Side-chain swaps in a nanobody against a CBS domain protein

The target is a CBS domain-containing protein from Acetobacteraceae, possibly just one domain of it: MSNRPMQEIITRRHPVTLPPEATVQEACQAMRQHGIGAILVTDPEGRLLGIFTGRDAVCRMLAEGRDPRATRLGEVMTAKPDCMPPRMRAIEALRLMRDGGFRHVPVVEGERLVGVVSRGDFQGSEQSRLEEESCLWERL

The starting nanobody, numbered sequentially like the target, is: EVQLVESGGGLVQAGGSLRLSCAASGSISDFFAMGWYRQAPGKQRVVVASIFKGGSTYYSNSVKGRFTISRDNAKNTVYLQMNSLKPEDTAVYYCWLHKIVGGNYWGQGTQVTVSS

Folding the sequences together gives this model.
């Protein structure tokens, strides 16, 4: 069974980041342009402030009737998101995402932003193992 | 491989004006934003003004209405016109460039001192 650390799952892409003063429209354009579902929001030192996802654009912008040209990322991002260290095992990360109901998790070592993973980054073996664990737990 | 060179700082009396310039060179065609941050002694570096590739701007509340950011695309140069200067504006001003991939790039900074 695969028991890979998160750093093996993170592709060799640099994370896509924006300052909190960027508009939601600019964030959505960046997500489309880079083919990604989440933007990381960083401070001047490159430290993680928050995350803004395609789901947030639907739920916090479109559903609320807000103007993406007039709304700044700092206003609508998930501030201080739960993060994972790069050495966390993939199965543990997938478990956290399932339990927390989120699709994207920032990967941080200390104050250094390493990247972000999505549910789509995991192989089927990690998902199959998590389903097996859930069945066993329910029988206890 | 991004280089940012600031100019235009100096000493000015309260109520006066200065114009800062920042020339950008190197791998900058993919920039997302340029602008200015400042750092007063003993304080954190904070945003002053930003100009985004699409032309929109942001100003901190402390400078809104007094400072104007602009960009000359042909020269890859960003300007900060600072009017009605106050002693509280005294700081090192840093030119800043942000790439969506690659993060933040900084100039060396230029001192602005506003005397009362």
């Amino acid at each position: 069974m695969s028991n890979r650390p998160m750093q093996e799952i993170i592709t060799r892409r640099h994370p896509v980041t924006l300052p909190p003063e960027a508009t939601v429209q600019e964030a959505c354009q960046a997500m489309r342009q880079h083919g990604i579902g989440a933007i990381l929001v960083t401070d001047p030192e490159g430290r993680l402030l928050g995350i803004f996802t395609g789901r947030d654009a639907v739920c916090r912008m479109l559903a609320e009737g807000r103007d993406p040209r007039a709304t700044r990322l700092g206003e609508v991002m998930t501030a201080k998101p739960d993060c994972m260290p790069p050495r966390m095992r993939a199965i543990e990360a997938l478990r956290l995402m399932r339990d927390g109901g989120f699709r994207h998790v920032p990967v941080v070592e200390g104050e250094r932003l390493v990247g972000v993973v999505s549910r789509g980054d995991f192989q089927g073996s990690e998902q199959s193992r998590l389903e097996e664990e859930s069945c066993l737990w329910e029988r206890l | 491989e991004v280089q940012l060179v600031e100019s235009g700082g100096g000493l000015v009396q309260a109520g006066g004006s200065l114009r800062l310039s920042c020339a950008a060179s190197g791998s900058i065609s993919d920039f997302f934003a340029m602008g200015w941050y400042r750092q007063a002694p003993g304080k954190q570096r904070v945003v002053v003004a930003s100009i985004f590739k699409g032309g929109s701007t942001y100003y901190s509340n402390s400078v809104k209405g007094r400072f104007t950011i602009s960009r000359d695309n042909a020269k890859n140069t960003v300007y900060l016109q600072m009017n009605s200067l106050k002693p509280e504006d005294t700081a090192v001003y840093y030119c800043w460039l942000h790439k969506i991939v690659g993060g933040n790039y900084w100039g060396q900074g230029t001192q602005v001192t506003v005397s009362s």

All structures and binding outcomes here are computational estimates, and none has been measured.

The first design makes the swap H98Y in CDR3 and is a far poorer predicted binder than the starting nanobody. The binder's His98 hydrogen-bonds to the target's Thr17, including its backbone, and rests against Thr17, Leu18 and Pro19. With tyrosine there, no reliable bound structure emerges. Tyrosine is longer and lacks histidine's ring nitrogens, so it probably cannot make the same bonds in the same space. The starting nanobody remains the incumbent, the best design so far and the base for the next swap.

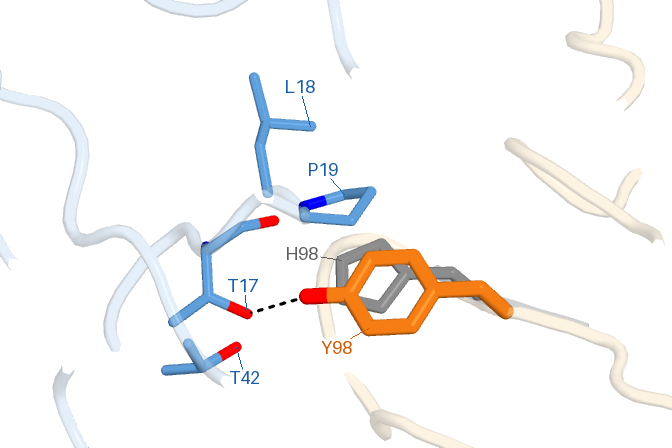
H98Y beside the target's Thr17, Leu18, Pro19 and Thr42, with the old side chain gray, the new one orange and target residues blue. Here and below, any dashes link polar atoms that lie close in one sampled model; the discussion ignores those that don't recur across predictions.

Pairing S56T in CDR2 with G103M in CDR3 gives a much poorer predicted binder. In the incumbent, Ser56 hydrogen-bonds to Glu26 on a target helix, while Gly103 only grazes the target's Thr17. Threonine keeps the hydroxyl but adds a methyl group, and methionine puts a long side chain where there was none. Either could crowd the interface, but the complex is too uncertain to show which.

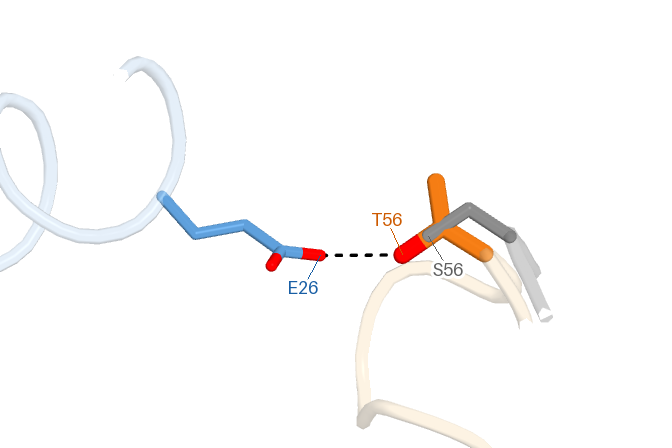
S56T next to the target's Glu26.

With N104L in CDR3, the nanobody is a far poorer predicted binder. Its Asn104 hydrogen-bonds to the backbone of the target's Asp43 and Pro44. Leucine is similar in size but cannot form side-chain hydrogen bonds, and the design has no dependable placement on the target. This suggests that the exposed backbone here needs a polar partner.

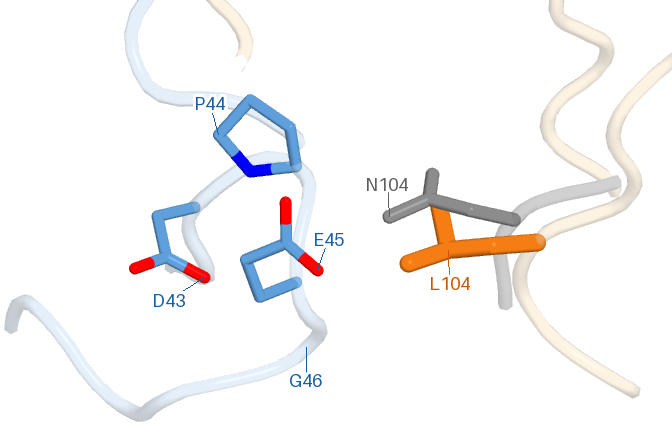
N104L alongside the target's Asp43, Pro44, Glu45 and Gly46.

Two CDR3 swaps, W96I and V101H, together make a much poorer predicted binder. In the incumbent, Trp96 lies against the target's Pro19 and Val101 against its His14. Proline often sits well on an aromatic face, which isoleucine lacks, and histidine replaces a compact hydrophobic group with a polar ring. The new binding arrangement is unresolved, so the loss cannot be assigned to either swap.

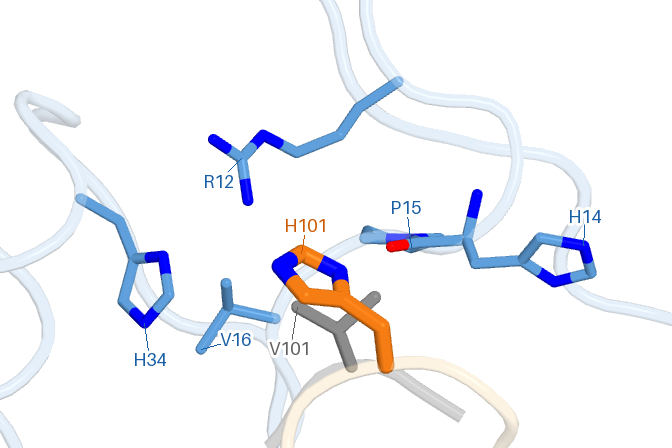
V101H near the target's Arg12, His14, Pro15, Val16 and His34.

Next comes H98F, a far poorer predicted binder than the incumbent, again without a trustworthy complex. Phenylalanine offers a ring to the target's Leu18 and Pro19 but has no side-chain group to hydrogen-bond with Thr17. Taken with the tyrosine result, this implies that aromatic character is not enough at binder position 98. Histidine's smaller size, its nitrogens or both seem to matter.

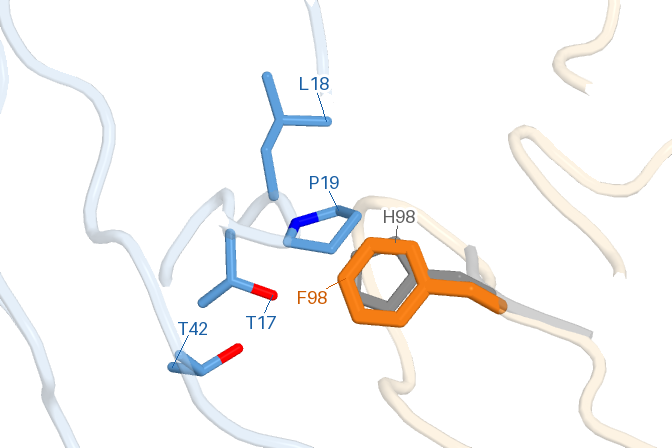
H98F with the target's Thr17, Leu18, Pro19 and Thr42.

The CDR2 swap Y58S yields a much poorer predicted binder. The binder's Tyr58 leans on Glu21 and Arg72, both in target loops. Although these residues end in charges, their carbon stems offer surface for a ring to cover. Serine is probably too short to do that job, and the prediction no longer settles on a bound arrangement.

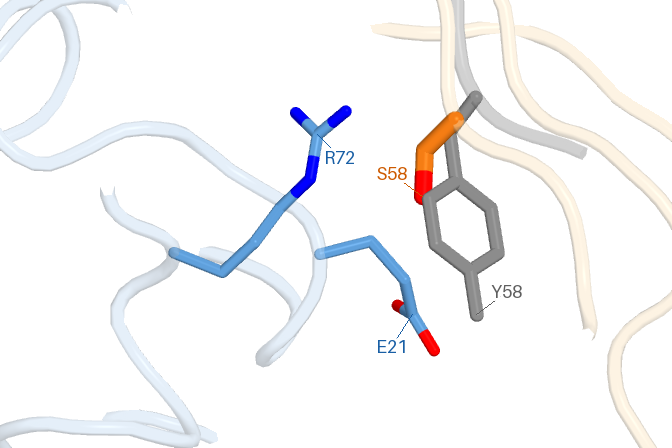
Y58S facing the target's Glu21 and Arg72.

A design carrying Y58H and G103A is a far poorer predicted binder. Histidine keeps a ring at binder position 58, but a smaller, more polar one that may cover the target's Glu21 and Arg72 less well. Alanine adds a methyl near the target's Thr17 and limits the backbone freedom that glycine allows. With no credible complex to inspect, both explanations stay open.

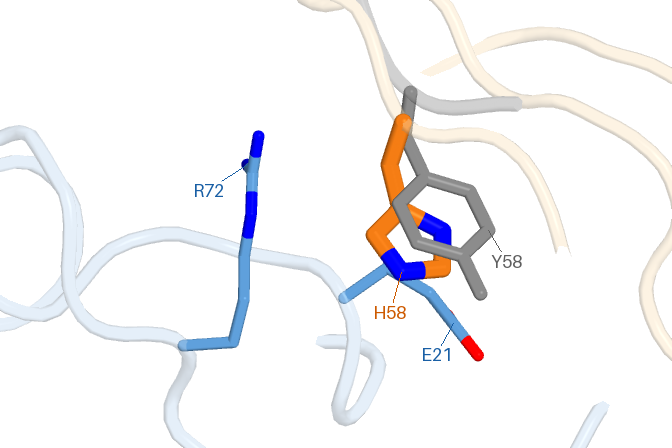
Y58H beside the target's Glu21 and Arg72.

Combining F32Y in CDR1 with S56K makes the nanobody a much poorer predicted binder. Its Phe32 nestles among the target's Leu18, Pro19, Ala22 and Glu26, a largely nonpolar spot that may have no room for an added hydroxyl. Lysine could in principle pair with Glu26, but it is far longer than the serine it replaces and might also be repelled by the target's Arg72. The modelled placement is too doubtful to test these ideas.

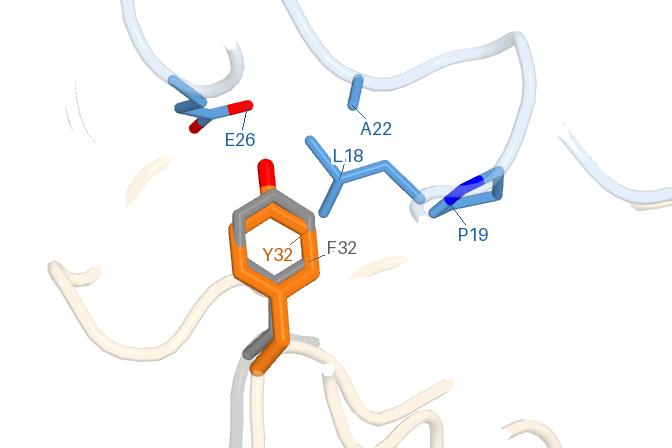
F32Y among the target's Leu18, Pro19, Ala22 and Glu26.

S56N and Y58W, both in CDR2, produce a far poorer predicted binder. Each keeps something of the original chemistry: asparagine can donate a hydrogen bond to the target's Glu26, and tryptophan has an aromatic face for Glu21 and Arg72. Both are larger than the residues they replace, however, and no convincing complex forms. Shape may matter here as much as chemical class.

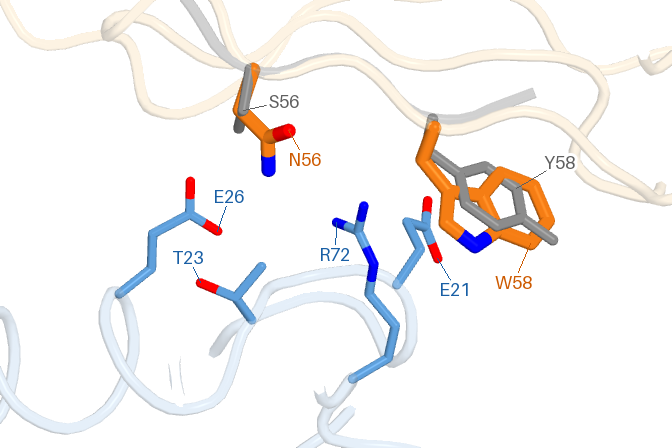
Y58W and S56N with the target's Glu21, Thr23, Glu26 and Arg72.

The pair F32L and V101S gives a much poorer predicted binder. Leucine removes the flat ring that lies over the target's Leu18 and Pro19, and serine takes away hydrophobic surface beside its His14. Reduced packing at either site is a plausible cause, though the new contacts cannot be established. The incumbent is still the starting nanobody.

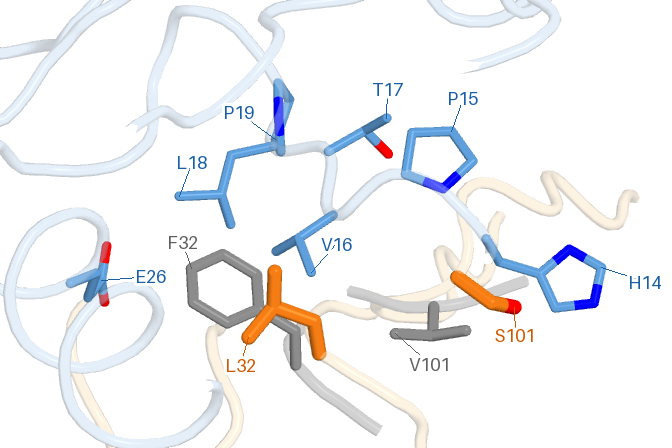
F32L and V101S near the target's stretch from His14 to Pro19, and Glu26.

With F31A in CDR1 and K53T in CDR2, the design is a better predicted binder. Neither binder position makes a consistent contact with the target, before or after, so the contacts do not explain the gain. Shorter side chains might help these loops settle into their bound shape, but that is speculation. Both swaps carry forward in the new incumbent.

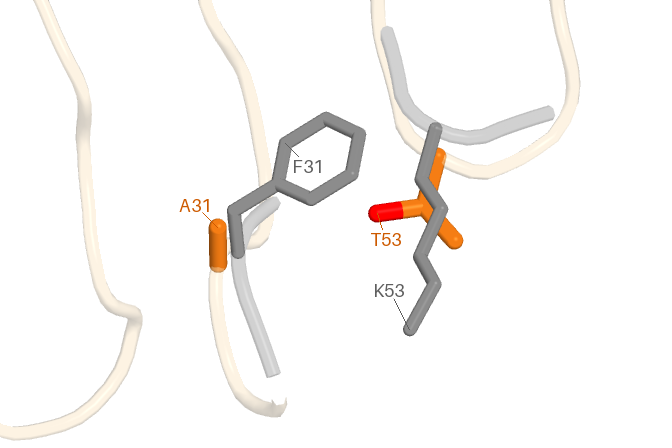
F31A and K53T, with no target residue close enough to be drawn.

Adding S56D and T57S in CDR2 makes a far poorer predicted binder than that incumbent. The binder's Ser57 keeps the backbone hydrogen bond that Thr57 makes to the target's Arg72. Asp56 forms a salt bridge with Arg72, but it also puts a negative charge close to the target's Glu26, where serine supplied a hydrogen bond. Repulsion plausibly outweighs the new bridge, although losing threonine's methyl could contribute. Neither swap is kept.

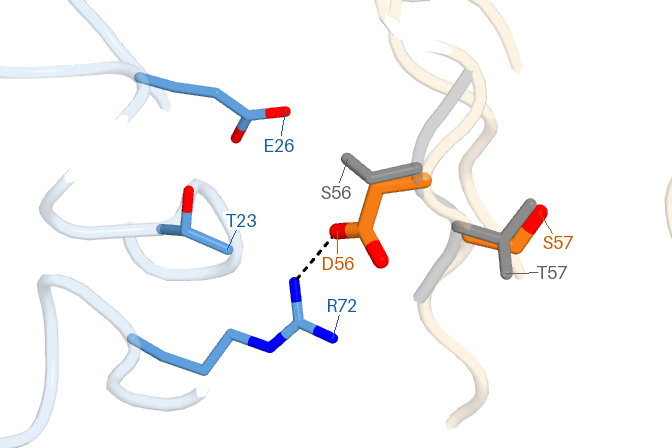
S56D and T57S near the target's Thr23, Glu26 and Arg72.

S56W together with N104T is a much poorer predicted binder, and its position on the target is uncertain. Tryptophan puts a bulky ring where a small hydroxyl meets the target's Glu26. Threonine is polar but shorter than asparagine, and may not reach the target's backbone at Asp43 and Pro44. The effects cannot be separated, and the incumbent stands.

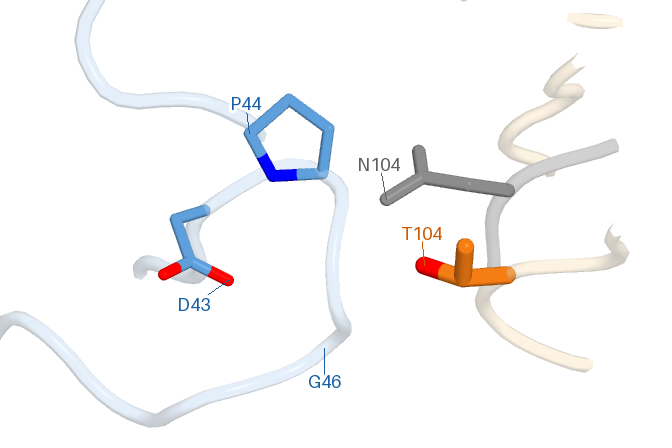
N104T beside the target's Asp43, Pro44 and Gly46.

G54S in CDR2 and V101I in CDR3 yield a better predicted binder. The binder's Gly54 has no lasting target contact, whereas Ser54 sits against Glu26 and hydrogen-bonds to it. Val101 touches only the target's His14, while isoleucine, one carbon larger, also reaches Val16 and His34. Each swap adds contact with a modest increase in size, so either or both may account for the gain. Both join the incumbent.

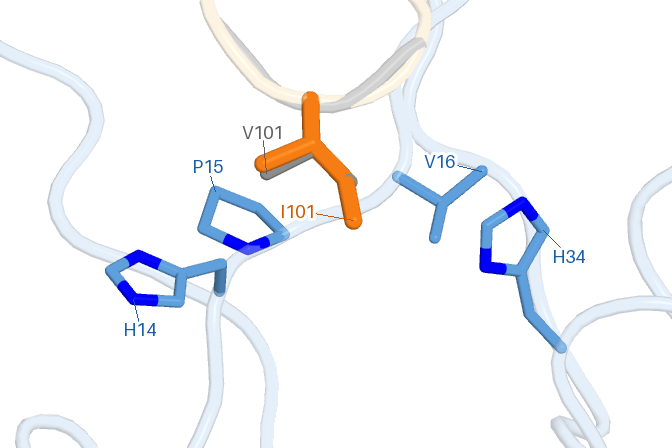
V101I among the target's His14, Pro15, Val16 and His34.

The CDR3 swap I100M makes a better predicted binder than that incumbent. Ile100 fits against the target's Val16, Leu18 and His34, and its backbone hydrogen-bonds to the backbone of Thr17. Methionine preserves all of this and also reaches Ala30 on the target helix. Its longer, flexible chain probably fills the space between strand and helix more completely, and the swap is kept.

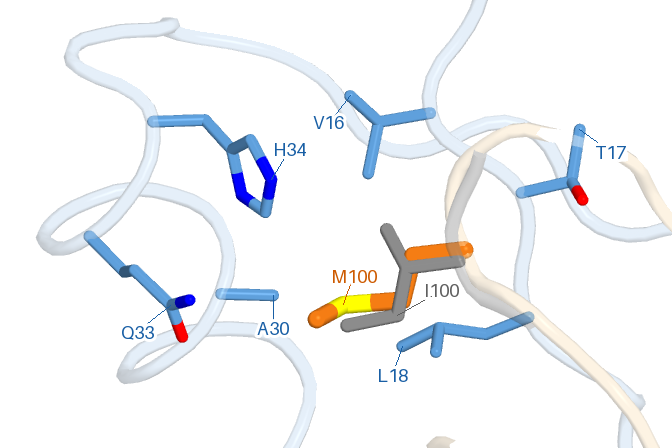
I100M with the target's Val16, Thr17, Leu18, Ala30, Gln33 and His34.

The best design overall carries F31A, K53T, G54S, I100M and V101I. It is a far better predicted binder than the starting nanobody, and its interface is modelled with confidence. Its sequence is: EVQLVESGGGLVQAGGSLRLSCAASGSISDAFAMGWYRQAPGKQRVVVASIFTSGSTYYSNSVKGRFTISRDNAKNTVYLQMNSLKPEDTAVYYCWLHKMIGGNYWGQGTQVTVSS

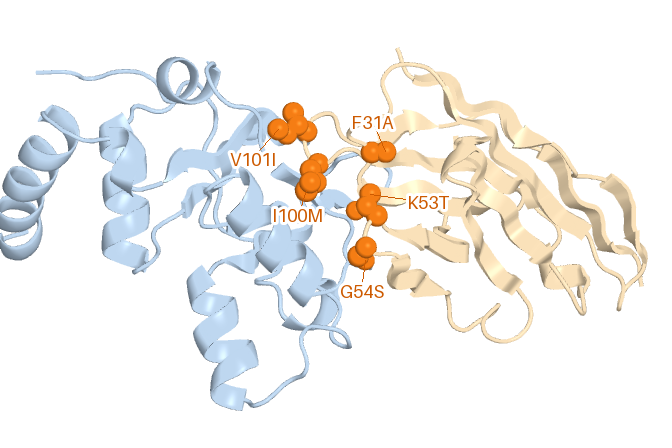
The final complex, with the target pale blue, the binder pale orange and side chains that differ from the start as orange spheres.

The predictions favor a binder that follows the target's strand at Thr17 with hydrogen bonds and covers the surface beside it with hydrophobic groups. That means histidine at binder position 98 and methionine at 100, reaching toward the target's Ala30. Isoleucine at 101 lies against the target's His14 and Val16, though its contact with His34 does not persist in the final model. The binder's Phe32, Phe52 and Trp96 supply aromatic faces for the patch formed by Leu18, Pro19 and Ala22.

Around the target's Glu26, the favored design has small, neutral hydrogen-bond donors, Ser54 and Ser56. The binder's Tyr58 covers the target's Glu21 and Arg72, with the backbone of Thr57 bonding to Arg72, and Asn104 meets the target's backbone at Asp43 and Pro44. The framework contributes too, with Tyr37 and Trp106 against the target's Pro44 and Val47 against Glu21.

The clearest things to avoid, according to single-swap predictions, are a larger aromatic ring at binder position 98, a side chain as small as serine at 58 and a nonpolar one like leucine at 104. Extra bulk or charge at 56, any side chain at 103, and replacements for Phe32 or Trp96 also appear only in poorer predicted binders, though always alongside another swap. Overall, the predictions favor keeping the existing hydrogen bonds and rings while adding modest contacts around them.